# Nanobody substitutions against a DUF493 family protein

The target is a DUF493 family protein from a Myxococcales bacterium.

Target sequence: MTSTPTPPHPRTAPSRDALLAVHDFPGEFIIKVFGPGPEQSDFNTRAAALAREVIRDEARITTRERVTPSGAKVCVTLEMHVLTVEEVEQVYARLYTLRDLLMIL

Starting nanobody, numbered sequentially along the chain: QVQLQESGGGLVQAGGSLRLSCAASGTIDDILINGWYRQAPGKERELVAGITPQGFTHYADSVKSRFTISRDNAKNTVYLQMNSLKPEDTAVYYCAAFSFDELEYGYWGQGTQVTVSS

The two are predicted to dock like this:
């Protein structure tokens, strides 16, 4: 199998300065989290649960999933109404603990 | 299907600048992330820069502070501004786009040659 370059995704969470430069708080914030699909793992459930540990008000978070045609990968989209930049920082910190994480966009 | 077309390559003296462009067409709504890669003779293709849908960027250490990736969504075009060019930057530069369904393969342009003379 010929090696294919990995997509050019960030390896760490955005800095606080970067977050404050492009977003107002309180406000809407979207994170896309990529991992193994639901036939292979419970990644989708774990990713959503980690975000909901920070955004505990159900009215402030919606999660959506898209699975690749093969079923091999899932994108969990976290649509959040965040009150502070600290909430976003905490969500990123929790998401980066996922051992089977492919990338966060 | 996404088609990518690079332009802006050429021959430049060390210390000079070039701006590469990558125009995208086709099913561009499916693109999740854009990048620039390069391949020097006898070497594997390596990441140069990437840009996320939110506009966050990252760079290979060898080009950090000298190169800037940007995107013009109205024109569906991704740019690579290359300043302070070195002979070591000589390579074929490829733009790439990655969709959700094709994260492992990506879409690629034909490449544009950048040659930096010492």

None of these binders was made or assayed, and all structures and binding effects are predictions.

## CDR2, CDR3 and the target's N-terminal segment

The first candidate changed H to Y at position 58 in CDR2, where histidine lay against target P8 and H9 and hydrogen-bonded to the H9 backbone. Predicted affinity was essentially unchanged. Tyrosine bonded to the P8 backbone instead and also reached P10, apparently an even trade. The starting sequence remained the working design.

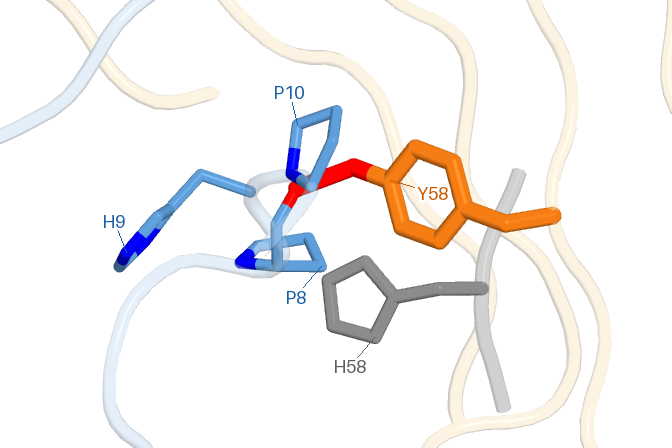
H to Y at position 58 beside target P8, H9 and P10, with the old side chain gray, the new one orange and target residues blue. Dashes in these pictures mark polar contacts in a single prediction; the text follows the consensus of the predictions, so the two can differ.

The next candidate combined Q to S at position 54, F to D at 98 and Y to S at 105. Q54 had hydrogen-bonded to the backbone of target L105, F98 had covered target P7 and P8, and Y105 had grazed target T4. It ranked far lower. No reliable binding arrangement emerged, so the cause could not be localized.

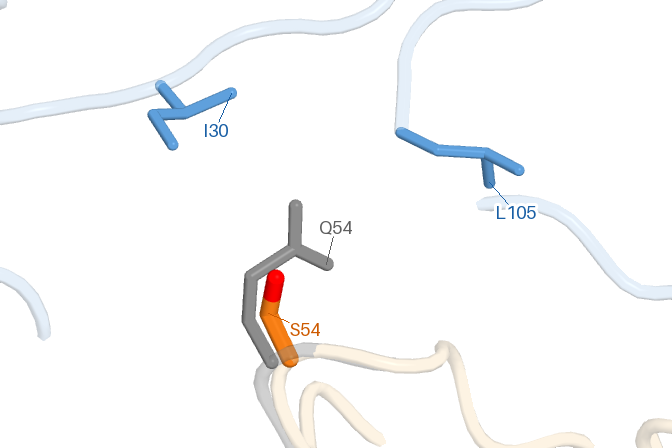
Q to S at position 54 near target I30 and L105, with the variant overlaid on the earlier design's pose.

I to G at position 33 was tried with F to W at 100 and Y to K at 105. I33 in CDR1 had contacted target P8, H9 and L105, while F100 in CDR3 lay across target F34, R66 to T68, V74 and C75. The set was computed to be strongly unfavorable. Its placement was again uncertain, though both of these nonpolar anchors had been altered.

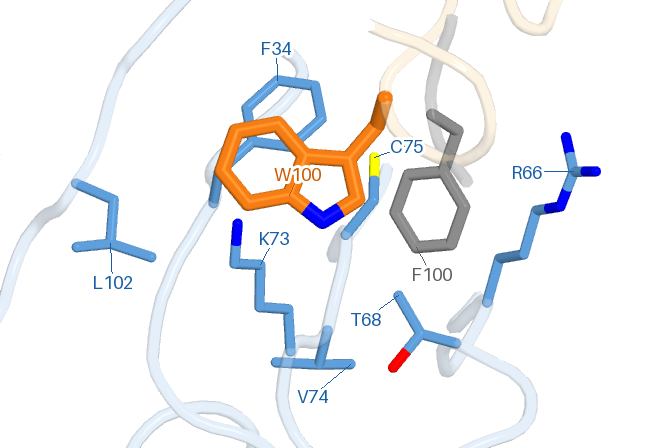
F to W at position 100 with target F34, R66, T68, K73, V74, C75 and L102.

## The target strands and the adjoining helix

A single substitution, P to F at position 53, replaced a CDR2 residue with no persistent target contact. Predicted affinity increased greatly. The ring settled against target I30, K32 and L105, probably burying nonpolar surface that proline had left open, including the hydrocarbon stem of the lysine. This evidently outweighed lost contacts of binder T52 with target P10 and binder H58 with target H9. The candidate became the working design.

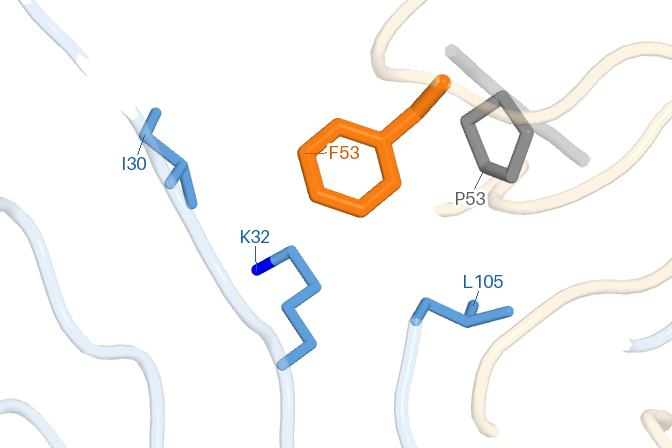
P to F at position 53 with target I30, K32 and L105.

Another candidate carried L to M at position 32, I to R at 33 and G to W at 55. Binder L32 now touched target K32, F34 and L105, I33 met target P8, H9 and L105, and G55 only brushed target V22. The combination was predicted to destabilize the complex and was set aside. Methionine lost F34, and tryptophan added bulk without engaging V22 further. Arginine bonded to the P7 and P8 backbone, perhaps too little return for placing a charge beside nonpolar residues.

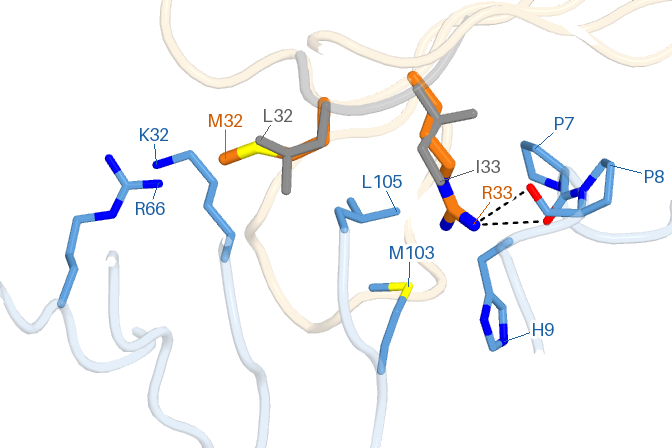
I to R at position 33 and L to M at 32, with target P7, P8, H9, K32, R66, M103 and L105.

H to Y at position 58 returned, accompanied by D to E at 101 and Y to F at 105. In the working design, H58 was only marginally in contact with target P8, as was D101 with target R66 and P69, and Y105 had no lasting partner. This candidate ranked higher, and all three substitutions were retained. Y58 bonded to the P8 backbone and lay against H9 and P10, while the longer E101 formed a salt bridge with R66. F105 made no stable contact, and some other contacts with target T6 and P8 lapsed. Either new polar interaction could have helped, although tyrosine alone had been neutral earlier.

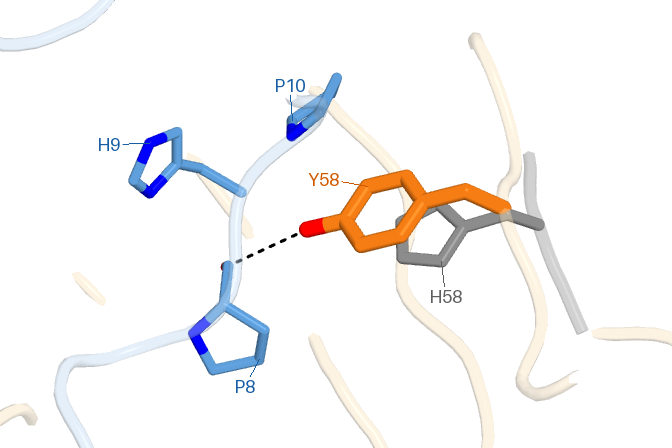
H to Y at position 58 with target P8, H9 and P10.

F to S at position 53 removed the ring resting on target I30, K32 and L105. The substitution was expected to reduce affinity sharply. Serine made no sustained contact, and new contacts elsewhere did not compensate. Like proline, it was probably too small to cover this patch, and F53 was kept.

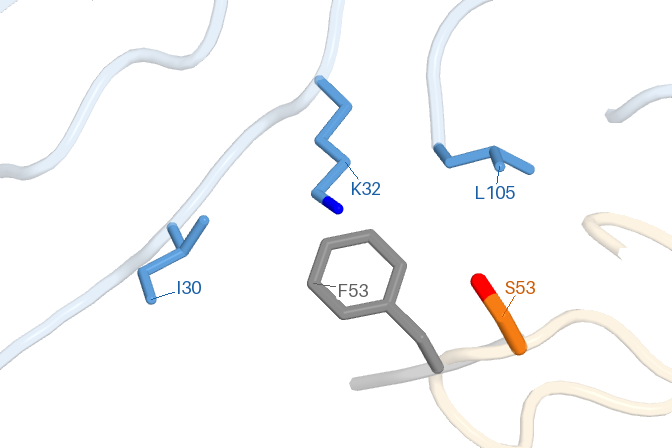
F to S at position 53 with target I30, K32 and L105.

I to W at position 33, F to Y at 56 and F to T at 100 were introduced together. I33 had touched target L105, and F100 had covered the target patch around F34 and R66. F56 in CDR2 had nestled among target P14, A18, L19, V22, H23 and F29, in and around a helix. Predicted affinity fell steeply. W33 met P10 instead of L105, Y56 gained a hydrogen bond to H23 but lost L19 and F29, and T100 only skimmed the surface. Binder Y58 also lost its backbone bond. Poorer nonpolar packing at several sites was a plausible cause.

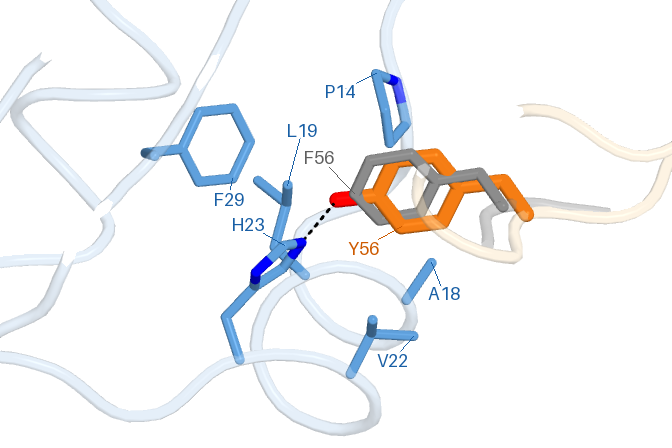
F to Y at position 56 with target P14, A18, L19, V22, H23 and F29.

F to S at position 56 was then tried alone, at the same site beside target A18, L19, V22 and F29. It was predicted to destabilize the complex severely. Serine kept only a faint contact with P14. Binder I33 and Y37 gained contacts, but these apparently could not replace a ring buried against the helix. The working design was unchanged.

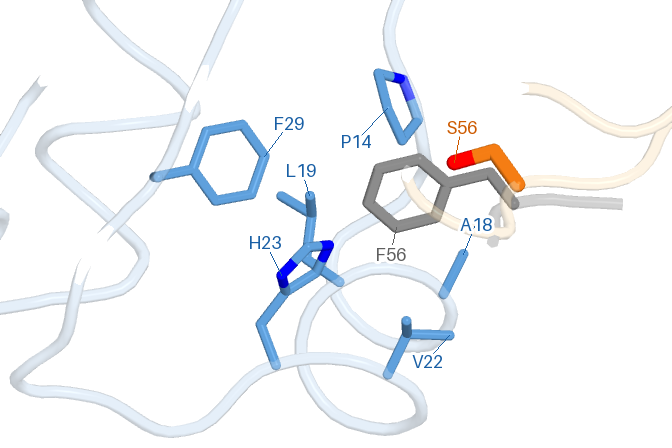
F to S at position 56 with target P14, A18, L19, V22, H23 and F29.

A further candidate had F to Y at position 53, E to I at 101 and L to F at 103. The old residues had provided, respectively, packing on target I30, K32 and L105, the salt bridge to target R66, and packing on target F34 and M103. It was computed to be unfavorable. Y53 preserved the packing and bonded to the I30 and L105 backbones, and F103 additionally reached K73 and L102. Isoleucine could not pair with R66, a possible reason for the decline, though the added polar group at 53 or bulk at 103 may also have carried a cost.

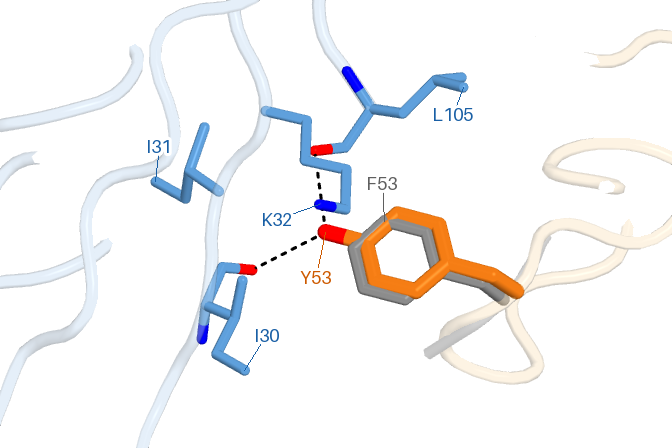
F to Y at position 53 with target I30, I31, K32 and L105.

F to I at position 53 came with E to R at 102 and F to W at 105. Of the three old residues, only F53 consistently touched the target, at I30, K32 and L105. The candidate ranked below the working design. Isoleucine retained only K32, R102 found no partner, and W105 reached target P8. Binder L32 also lost target K32. A branched aliphatic side chain seemed to cover less of the patch than the ring had.

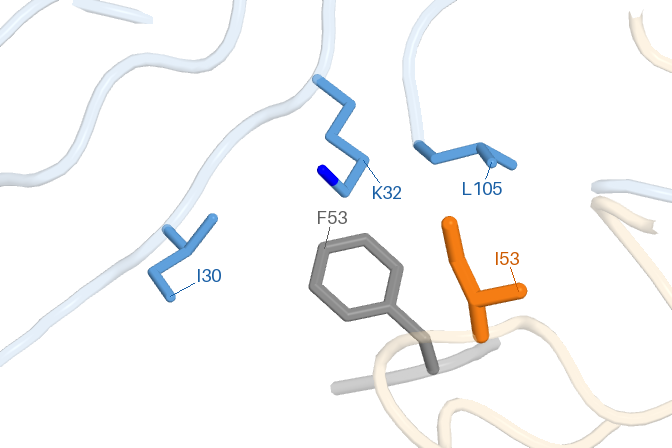
F to I at position 53 with target I30, K32 and L105.

The next candidate changed L to F at position 32, F to L at 53 and F to Q at 100. L32 and F53 had shared target K32 and L105, while L32 and F100 had shared target F34. A large decrease in affinity was predicted. The nanobody shifted, F32 kept only L105, L53 lost I30, and Q100 was left with a backbone-mediated hydrogen bond to R66. Binder D30 lost its salt bridge to target R66. Reshaping adjoining nonpolar contacts at once probably unseated the binder.

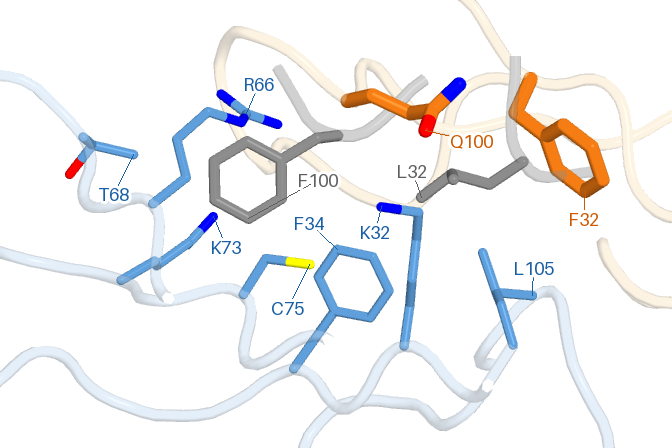
F to Q at position 100 and L to F at 32, with target K32, F34, R66, T68, K73, C75 and L105.

## The target backbone at I30 and the patch around R66

Q to R at position 54 was combined with Y to W at 58 and F to G at 98. Q54 had hydrogen-bonded to the backbones of target I30 and L105, Y58 had bonded to target P8 and touched H9 and P10, and F98 had rested on target P7. This candidate ranked much lower. R54 lay against F29, W58 kept only P10, and glycine made no steady contact. Losing the backbone hydrogen bonds at both 54 and 58 may have contributed.

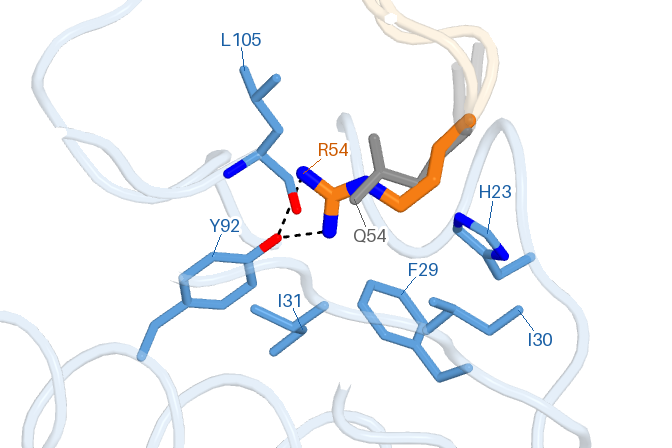
Q to R at position 54 with target H23, F29, I30, I31, Y92 and L105.

Q to R at position 54 appeared again, with L to Q at 32 and F to W at 100. These replaced the backbone-bonding glutamine, the leucine on target K32, F34 and L105, and the ring beside target R66. The set was expected to reduce affinity greatly. This time R54 kept the backbone bonds and added one to target Y92, and W100 retained the contacts of phenylalanine. However, Q32 disengaged, and R54 met target F29 while binder F56 lost F29 and H23. Arginine may have crowded F56, compounding the loss of leucine.

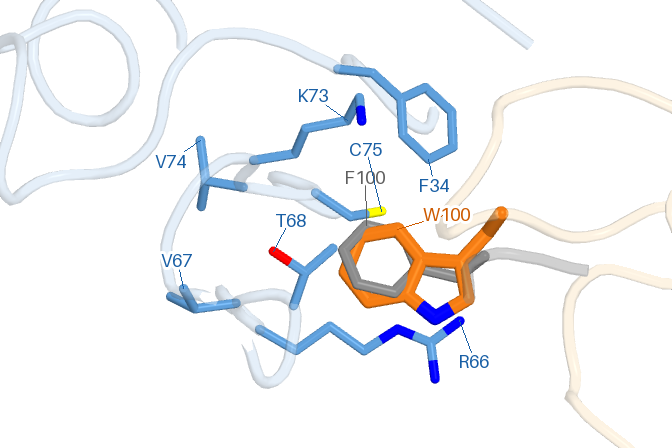
F to W at position 100 with target F34, R66, V67, T68, K73, V74 and C75.

Another candidate carried T to P at position 57, F to L at 98 and S to T at 99. F98 had touched target P7, whereas T57 and S99 had no regular target contact. It was predicted to stabilize the complex and became the working design. P57 and T99 stayed clear of the target, and L98 only grazed P8 and M103. Elsewhere, binder Q54 gained a hydrogen bond to target Y92, and binder L103 reached target K73. The substituted residues' own contacts did not explain the gain, which may have reflected better positioning of the loops.

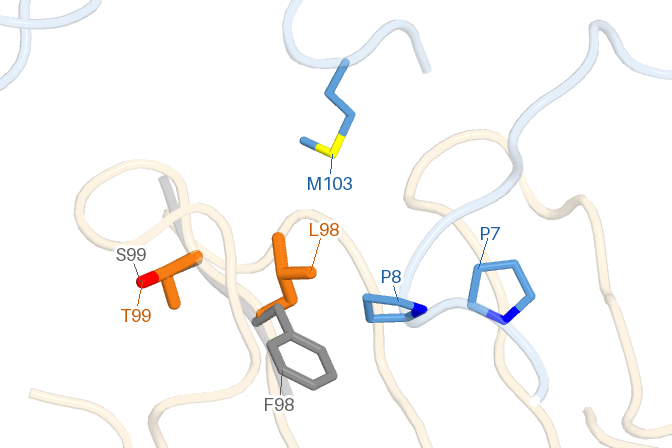
F to L at position 98 and S to T at 99, with target P7, P8 and M103.

T to L at position 52, Q to W at 54 and F to I at 100 followed. T52 had touched target P10, Q54 had bonded to target I30, Y92 and L105, and F100 had spanned target F34, R66 to T68 and C75. The combination was computed to be highly unfavorable. L52 added L105, but I100 kept only R66 and C75. W54 made none of glutamine's hydrogen bonds and lay against P14, L19, V22 and H23, while binder F56 lost L19 and V22. The two rings probably competed for one site.

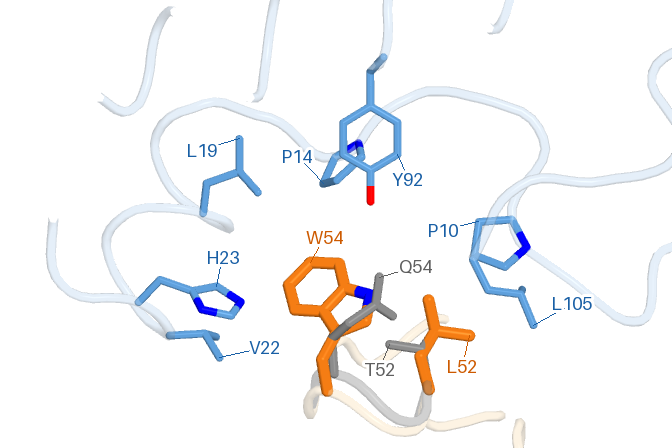
Q to W at position 54 and T to L at 52, with target P10, P14, L19, V22, H23, Y92 and L105.

F to D at position 53, F to L at 100 and F to Y at 105 replaced rings lying, respectively, on target I30, K32 and L105, on the target patch around R66, and on target P8. Predicted affinity decreased markedly. D53 formed a salt bridge with K32 but gave up the packing, L100 lost V67 and C75, and Y105 added a bond to the P8 backbone. Binder Q54 lost its bonds to target Y92 and L105. The new polar interactions seemed a poor substitute for aromatic burial.

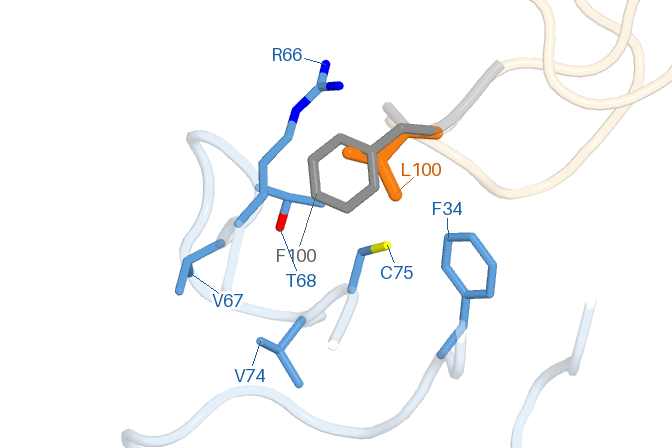
F to L at position 100 with target F34, R66, V67, T68, V74 and C75.

## The interface as a whole

The best design overall carried F53, P57, Y58, L98, T99, E101 and F105 in place of the starting residues. It ranked far above the starting nanobody, and its interface was predicted with confidence.

Final sequence: QVQLQESGGGLVQAGGSLRLSCAASGTIDDILINGWYRQAPGKERELVAGITFQGFPYYADSVKSRFTISRDNAKNTVYLQMNSLKPEDTAVYYCAALTFEELEFGYWGQGTQVTVSS

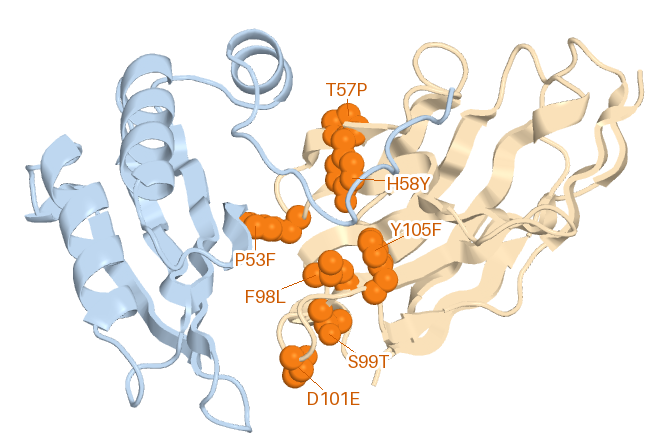
The final complex, with the target pale blue, the binder pale orange and side chains differing from the start shown as orange spheres.

The predictions favored a binder built on aromatic anchors. Single substitutions supported phenylalanine at position 53, over target I30, K32 and L105, and at position 56, against the helix bearing target A18, L19 and V22. Phenylalanine at 100, across target F34, R66 to T68 and C75, also appeared important. Every candidate that replaced it fared much worse, although each contained other substitutions.

With less direct support, the predictions favored aliphatic L32 and I33 near target F34 and L105, and L103 against target F34 and K73. The preferred polar contacts were glutamine at 54, bonding to target Y92 and the I30 and L105 backbones, tyrosine at 58, bonding to the target P8 backbone, and acidic residues at 30 and 101, paired with target R66. P57, L98 and T99 were favored only as a group.

The predictions argued against shrinking the aromatic anchors, trading their packing for a hydrogen bond or salt bridge, placing polar residues at 32 or 33, and putting a bulky side chain at 54 that could crowd F56.